# A nanobody against a cyanobacterial hydroxyacylglutathione hydrolase

The starting design is a 117-residue nanobody that rests on its target, a hydroxyacylglutathione hydrolase from Cyanobacteriota, mainly through CDR3. All structures and outcomes here are computed, and none comes from an assay.

Target: MEIERLNALSDNYIFLLYDRAQKIAAVVDPAEPEPVFRRLEALQVDLVAIFNTHHHGDHVGANQALINRYPHLCVYGERRIAVAFRGSSCF

Starting nanobody: QVQLQESGGGLVQPGGSLRLSCAASGSDSSTYGQGWYRQAPGKQRELVAAITSSGNTMYADSVKGRFTISRDNAKNTVYLQMNSLKPEDTAVYYCTAFTAREFQRYWGQGTQVTVSS

Folding the sequences together gives this model.
């Protein structure tokens, strides 16, 4: 499993966890969806999870954009965050 | 370690129904998401349906209204009820699960569904 920090316009760090043999990825605290889309496309991997480590109200748009593109993914995090994303929540 | 065992595939006429089962062993199903993919000859494997541990579901547009995914947590088994089957549903159907703790995706061996007229 590899860990990569994605460049974002905000002050928030986005981390991509990736496994090339399985061709899967998960993203940590995605503040913006476009850096994530670009890197997933370049790596040719499936996004299967979002990990939200703390509540950010302004990340709801990015989470929803990722869920729309990868509707099978699970969202993990605190229960407060999980309630915000009920369509794909795994909590 | 999760092992997935599919069953319920077979030959059916158009308009018929099948129910696929995916029994999981080795882990609590409440900790991972599960789903069904299918692969027709010469085509890429595609997502059919998925269910989260909380019971939320999603479906590919091509199967909405015809297929239903469900889970029995007591049996660690996920089902795909396939109604109004069409020849284009012919494929090998694969059960899959992802566990966040292990960062691991698991696949079943596949079960053949053939819809012929």

Numbering runs sequentially along each chain, without an antibody scheme. The binder's Phe98, Ala100 and Phe103 lie against the target's strands, with Gln104 and Arg105 adding polar contacts. Its Leu47, Ala50 and Met58 meet the target loop carrying Pro71 and His72.

Each trial alters the incumbent, the best design so far. Mutated residues are always the binder's, and the partners they touch are the target's.

## Trial 1

Does binding stay intact with arginine in place of Asn56 and alanine in place of Arg105? Asn56 has no steady partner, while Arg105 touches Ile24, hydrogen-bonds to Gln22 through its backbone and forms a salt bridge with Asp46.

No, predicted affinity drops sharply, and no reliable pose emerges. Alanine cannot form the salt bridge, a plausible cause.

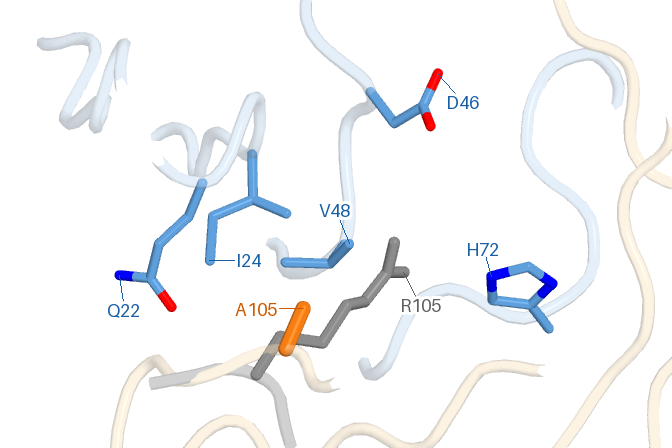
Alanine in place of Arg105 near target Gln22, Ile24 and Asp46, with the old side chain gray, the new orange and target residues blue. Each close-up shows one of several predicted models, with close polar atoms joined by dashes; some don't hold up in repeat predictions, and the text doesn't count them.

## Trial 2

Consider leucine in place of Ala50 and tryptophan in place of both Phe98 and Phe103. Ala50 touches His72; Phe98 meets Ile24, Val48 and Ala49; Phe103 nestles among Met1, Leu17 to Asp19 and Ile24 to Ala26. Does binding rise, fall or hold?

Predicted binding falls steeply, leaving the pose uncertain. All three side chains grow, perhaps overfilling snug sites.

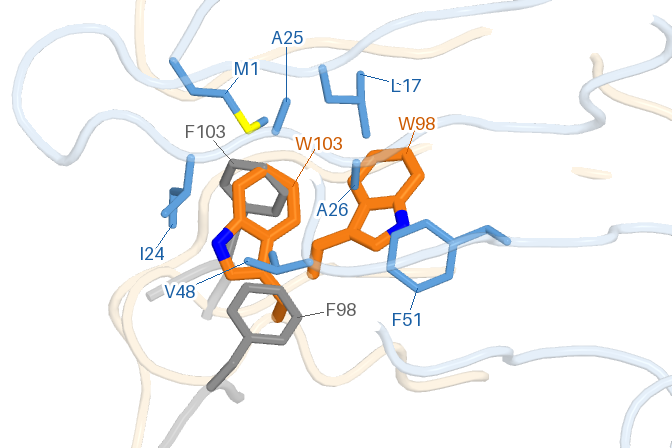
Tryptophans in place of Phe98 and Phe103, near target Leu17, Ile24 and Val48.

## Trial 3

Do tyrosine in place of Ala100, which touches Phe51 and Tyr76, and methionine in place of the closely surrounded Phe103 make a better binder?

No, a much worse one in the model, with no dependable pose. Tyrosine may be too bulky, or flexible methionine may replace a flat ring poorly.

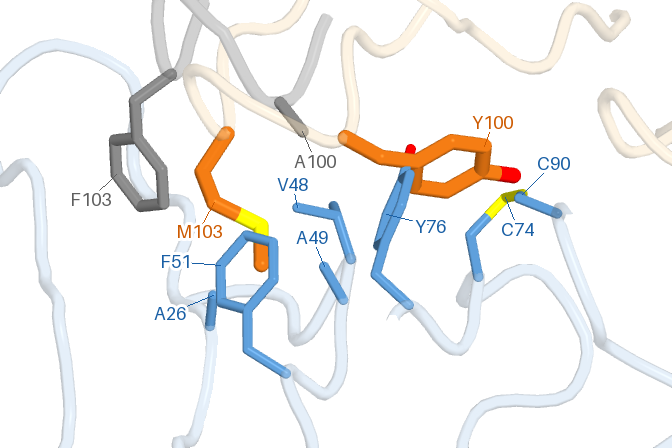
Tyrosine in place of Ala100 and methionine in place of Phe103, overlaid on the earlier pose near target Ala26, Phe51 and Tyr76.

## Trial 4

Would you keep a variant with alanine in place of Ile51, which lacks a steady contact, and proline in place of Ala100, beside the target's Phe51 and Tyr76?

Either way; predicted binding is about the same, so the incumbent stays. The pose shifts, but Pro100 meets the same two rings, suggesting that a compact nonpolar residue fits.

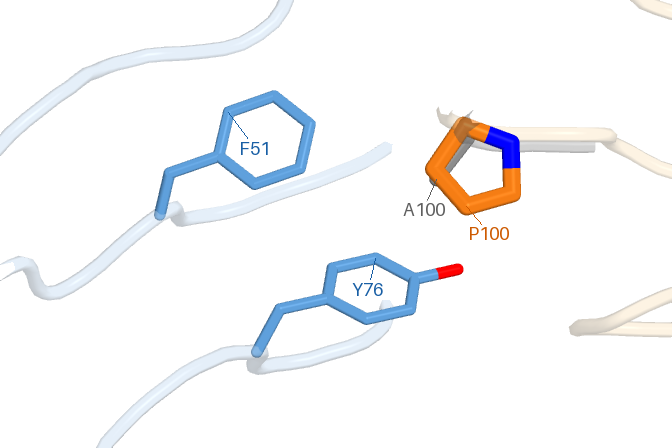
Proline in place of Ala100, beside target Phe51 and Tyr76.

## Trial 5

Does binding strengthen with asparagine in place of Ser54, aspartate in place of Asn56 and proline in place of Phe103? Only Phe103 has steady contacts, including a backbone hydrogen bond to Gln22.

No, computed binding gets far weaker and the pose is unresolved. Proline lacks both the aromatic ring and a backbone NH, making it the likeliest cause.

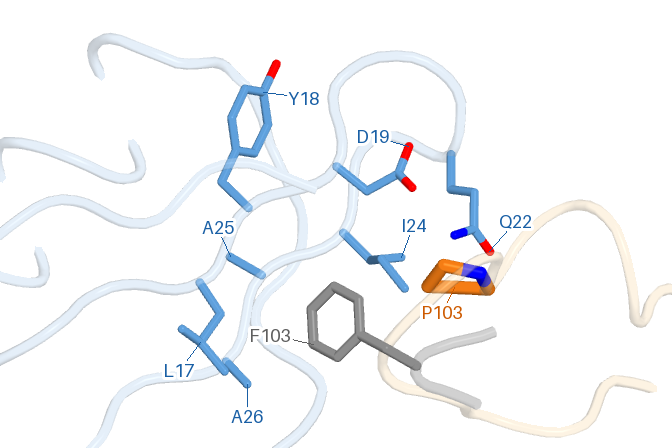
Proline in place of Phe103, overlaid on the earlier pose near target Leu17, Gln22 and Ile24.

## Trial 6

What does arginine in place of both Asn56, which has no steady partner, and Gln104, which hydrogen-bonds to Gln22, do to the interaction?

It greatly tightens the predicted interaction, and this variant becomes the incumbent. Arg56 hydrogen-bonds to the backbone of Pro71 and Leu73, the binder's Ser53 gains a hydrogen bond to Arg80, and Arg104 only grazes Gln22. Arginine's long reach and hydrogen-bond donors suit exposed loop carbonyls, so Arg56 probably helps, though neither mutation is tested alone. Its presence in trial 1 points toward the loss of Arg105 as the trouble there.

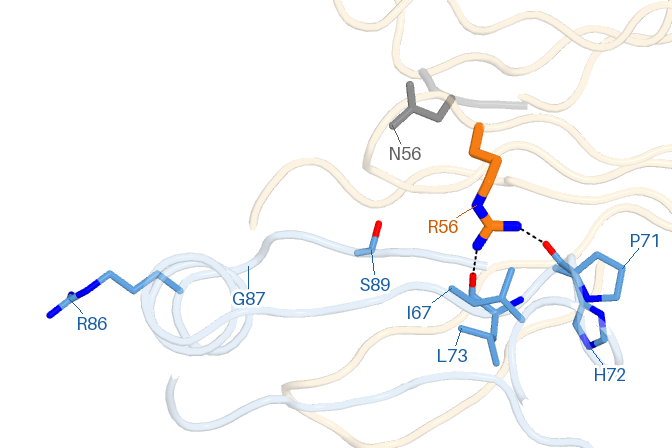
Arginine in place of Asn56, near target Pro71, His72 and Leu73.

## Trial 7

Does binding survive alanine in place of Ser29, glutamine in place of Ser30 and leucine in place of Ala50? Ser29 hydrogen-bonds to the Gly87 backbone, Ser30 brushes Ser89, and Ala50 touches His72.

No, predicted affinity plunges, with no convincing pose. Leucine may crowd His72, as is possible in trial 2, and Ser29's hydroxyl is also gone.

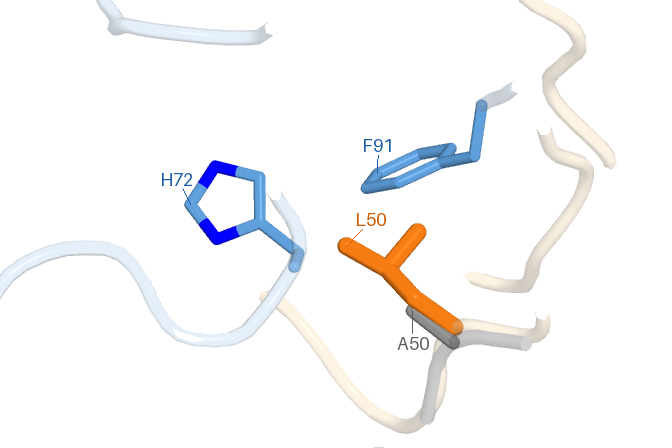
Leucine in place of Ala50, overlaid on the earlier pose near target His72 and Phe91.

## Trial 8

Consider glycine in place of Thr31 and asparagine in place of both Arg56 and Thr99. The threonines skim Ser89, while Arg56 holds the Pro71 and Leu73 backbone. Is binding raised, lowered or preserved?

It is predicted to be much lower. The pose shifts: Asn56 lies against Gly87, the binder's Thr52 meets Cys90, and its Ser53 loses Arg80. Asparagine seems too short to keep arginine's hold.

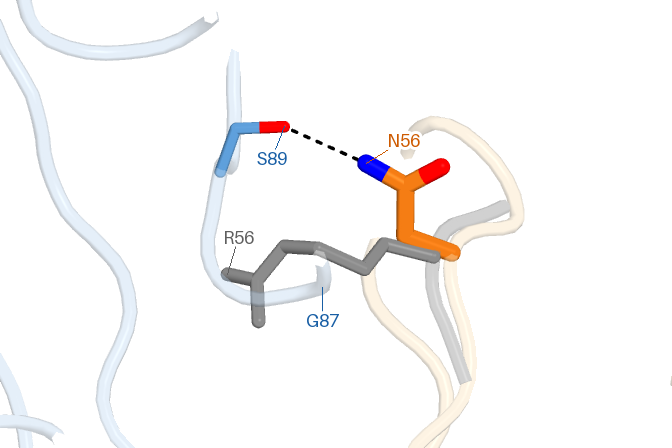
Asparagine in place of Arg56 near target Gly87 and Ser89, with the old binder overlaid on the new pose.

## Trial 9

Is the binder better with glycine in place of Thr31, leucine in place of Gln34 and asparagine in place of Arg56? Gln34 has no steady contact; the others meet Ser89 and the Pro71 loop, respectively.

No, it is predicted to be far worse and cannot be placed reliably. The mutations shared with trial 8, at 31 and 56, are the natural suspects.

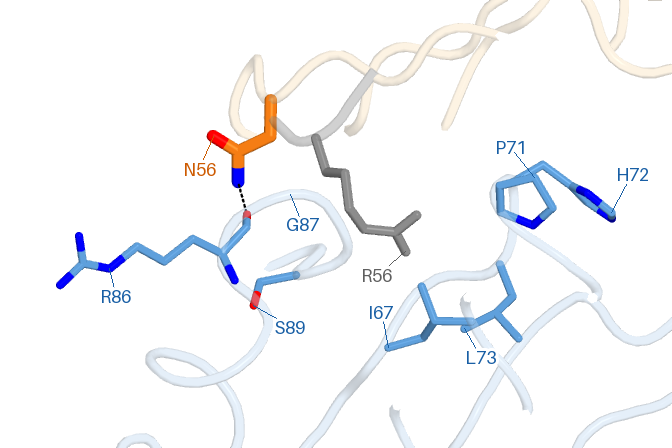
Asparagine in place of Arg56, near target Pro71, Leu73 and Gly87.

## Trial 10

Would you keep leucine in place of Gln34, alanine in place of Ser53 and asparagine in place of Thr99? Ser53 hydrogen-bonds to Arg80 and touches Cys90, while the other two make little or no contact.

Drop them; modelled binding suffers badly and the pose is doubtful. Losing the serine hydroxyl may matter.

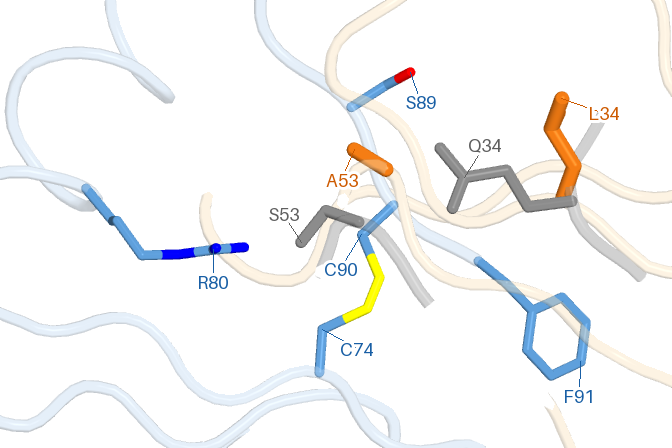
Alanine in place of Ser53 and leucine in place of Gln34, overlaid on the earlier pose near target Arg80 and Cys90.

## Trial 11

Do alanine in place of Ser30, glutamate in place of Arg56 and threonine in place of Phe98 strengthen binding? The originals meet, in turn, Ser89, the Pro71 loop, and Ile24 with Val48.

No, predicted binding weakens greatly, without a settled pose. Glutamate cannot donate hydrogen bonds to carbonyls, and threonine offers much less nonpolar surface.

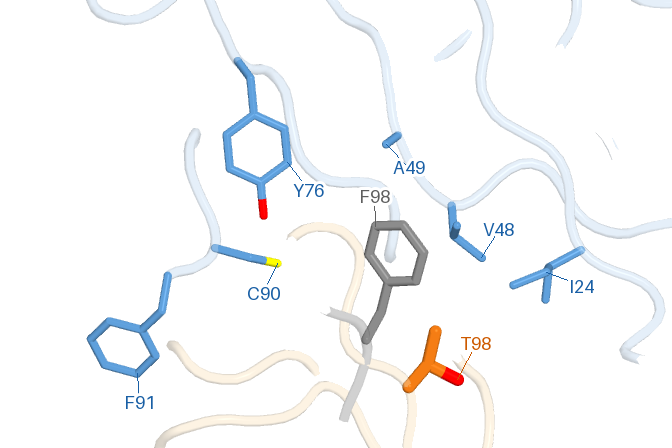
Threonine in place of Phe98, near target Ile24, Val48 and Ala49.

## Trial 12

What happens with leucine in place of Gly35, which has no steady partner, and arginine in place of Met58, which rests against Pro71?

The predicted interaction loosens. Leu35 reaches His72 and Arg58 hydrogen-bonds to the Pro71 backbone, but Arg56 loses both its backbone partners. The two arginines may compete for one loop.

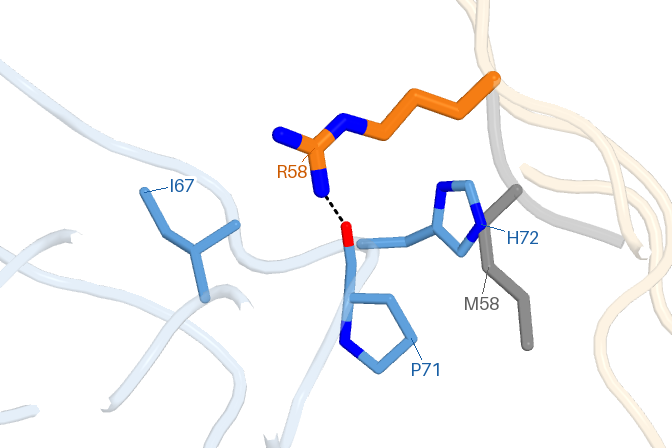
Arginine in place of Met58, near target Ile67, Pro71 and His72.

## Trial 13

Is affinity intact with asparagine in place of Ser29, the partner of Gly87, and tyrosine in place of Phe98, which lies against Ile24 and Val48?

No, computed affinity falls heavily, and no trustworthy pose remains. Tyrosine's hydroxyl may be unwelcome on a nonpolar patch, though the Ser29 mutation could also be responsible.

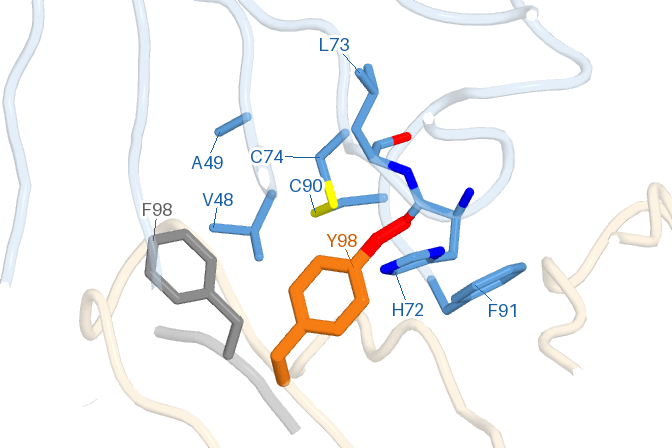
Tyrosine in place of Phe98, near target Val48, Ala49 and His72.

## Trial 14

Consider histidine in place of Gln34, phenylalanine in place of Thr96 and tyrosine in place of Thr99. Only Thr99 touches the target, lightly, at Ser89. Does binding rise, fall or hold?

It falls a long way in the prediction. None of the new rings finds a steady partner, and although the binder's Arg104 settles against Gln22, its Ser53 loses Arg80. The added bulk may disturb the binder's loops.

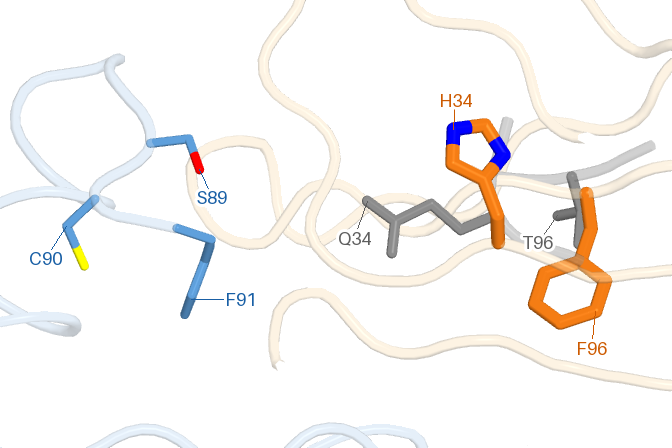
Histidine in place of Gln34 and phenylalanine in place of Thr96, with target Ser89, Cys90 and Phe91.

## Trial 15

Do arginine in place of Thr31, leucine in place of Phe103 and phenylalanine in place of Arg104 improve the binder? Thr31 grazes Ser89 and Arg104 grazes Gln22, while Phe103 fills the site around Leu17 and Ile24.

No, it is predicted to be much worse, with no credible pose. Leucine may underfill that site.

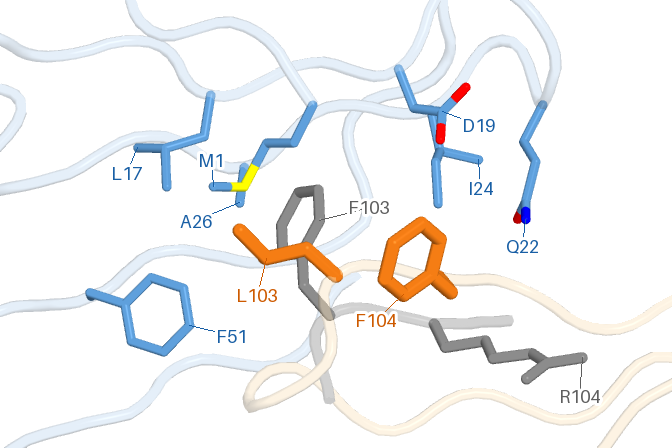
Leucine in place of Phe103 and phenylalanine in place of Arg104, near target Leu17, Gln22 and Ile24.

## Trial 16

Would you keep phenylalanine in place of Thr52, which touches Cys74, and isoleucine in place of Ser53, which meets Arg80 and Cys90?

Drop them; predicted binding suffers severely and the placement is unclear. Larger nonpolar side chains may crowd this surface, and isoleucine cannot keep the hydrogen bond to Arg80.

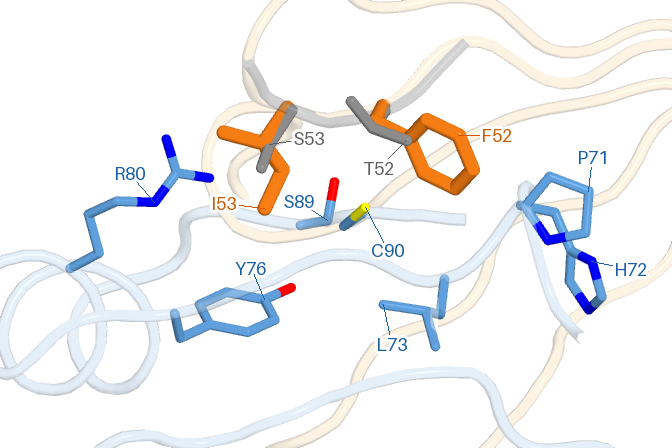
Phenylalanine in place of Thr52 and isoleucine in place of Ser53, overlaid on the earlier pose near target Leu73, Arg80 and Cys90.

## Trial 17

Does binding strengthen with leucine in place of Gln34, asparagine in place of Thr99 and proline in place of Ala100? Gln34 has no steady partner, Thr99 brushes Ser89, and Ala100 touches Phe51 and Tyr76.

Yes, predicted binding strengthens, making this the incumbent. Pro100 keeps both aromatic partners, Leu34 and Asn99 make no steady contact, and the binder's Thr31 gains a backbone hydrogen bond to Tyr76. Proline may stiffen CDR3, but the variant containing it in trial 4 was neutral, so the credit belongs to the combination. Leu34 and Asn99 also appeared in trial 10, casting suspicion on the Ser53 mutation there.

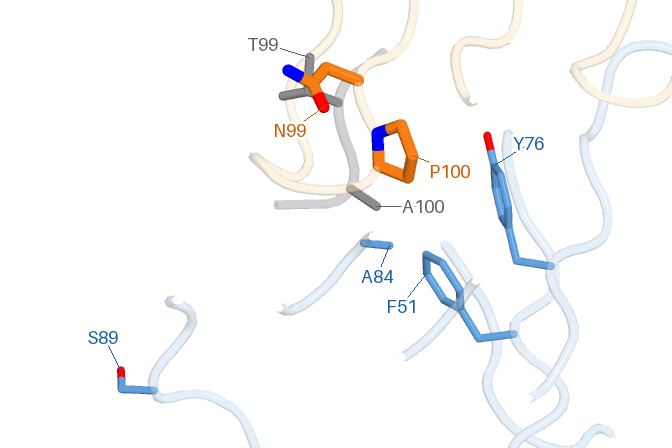
Proline in place of Ala100 and asparagine in place of Thr99, near target Phe51, Tyr76 and Ser89.

## Trial 18

What comes of asparagine in place of Tyr32, which skims Tyr76, and glycine in place of Phe98, which covers Ile24, Val48 and Ala49?

The modelled interaction loosens drastically, and no firm pose is found. Glycine probably leaves the nonpolar patch uncovered.

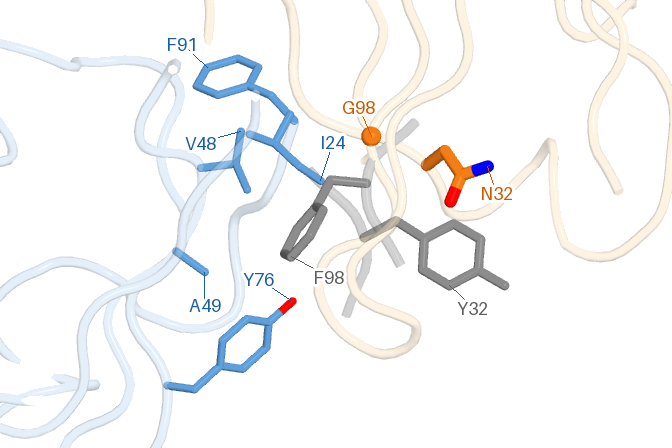
Glycine in place of Phe98 and asparagine in place of Tyr32, near target Ile24, Val48 and Tyr76.

## Trial 19

Does binding hold with leucine in place of Gly33, which brushes Cys74 and Tyr76, and glutamine in place of Thr52, which touches Cys74?

No, predicted affinity drops sharply. Both new residues meet Cys74, and Gln52 also touches Ser88 and Cys90 and hydrogen-bonds to the Leu73 backbone. However, the binder's Thr31 loses Tyr76, its Ala50 loses His72 and its Arg56 loses Leu73. The larger side chains seem to gain contacts by displacing more useful ones.

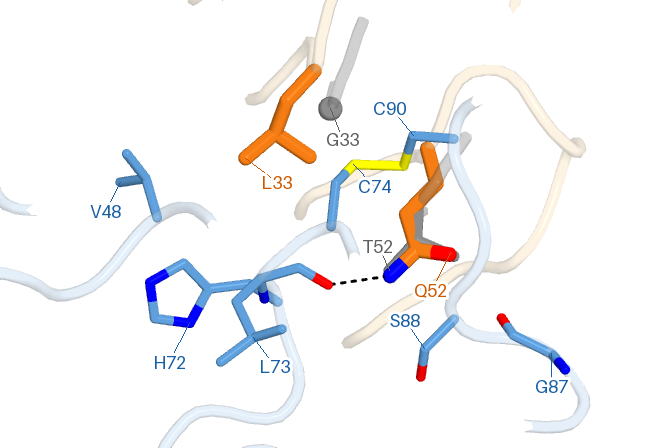
Glutamine in place of Thr52 and leucine in place of Gly33, near target Leu73, Cys74 and Cys90.

## What the target wants

The best design comes from trial 17 and carries Leu34, Arg56, Asn99, Pro100 and Arg104. It has a confidently modelled interface and is predicted to bind far better than the start.

Final nanobody: QVQLQESGGGLVQPGGSLRLSCAASGSDSSTYGLGWYRQAPGKQRELVAAITSSGRTMYADSVKGRFTISRDNAKNTVYLQMNSLKPEDTAVYYCTAFNPREFRRYWGQGTQVTVSS

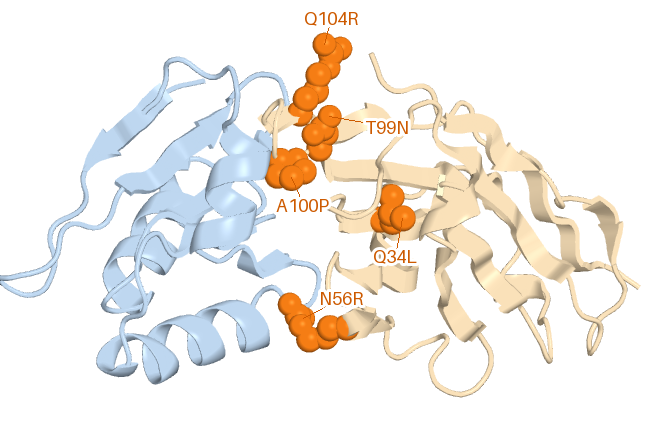
The final complex, with the target pale blue, the binder pale orange and side chains that differ from the start as orange spheres.

The predictions favor phenylalanine at binder positions 98 and 103, covering the nonpolar strand surface around the target's Ile24. They favor compact proline or alanine at 100 against Phe51 and Tyr76, arginine at 105 for Asp46, and arginine at 56 for the backbone of Pro71 and Leu73. The binder's Leu47, Ala50 and Met58 support the hold on that loop, its Thr52 meets Cys74, and its Thr31 backbone bonds to Tyr76.

They disfavor replacing either phenylalanine or Ser53, adding bulk at 33, 50 or 52, and placing a competing arginine at 58. Because every trial combines mutations, these preferences for individual positions remain inferences.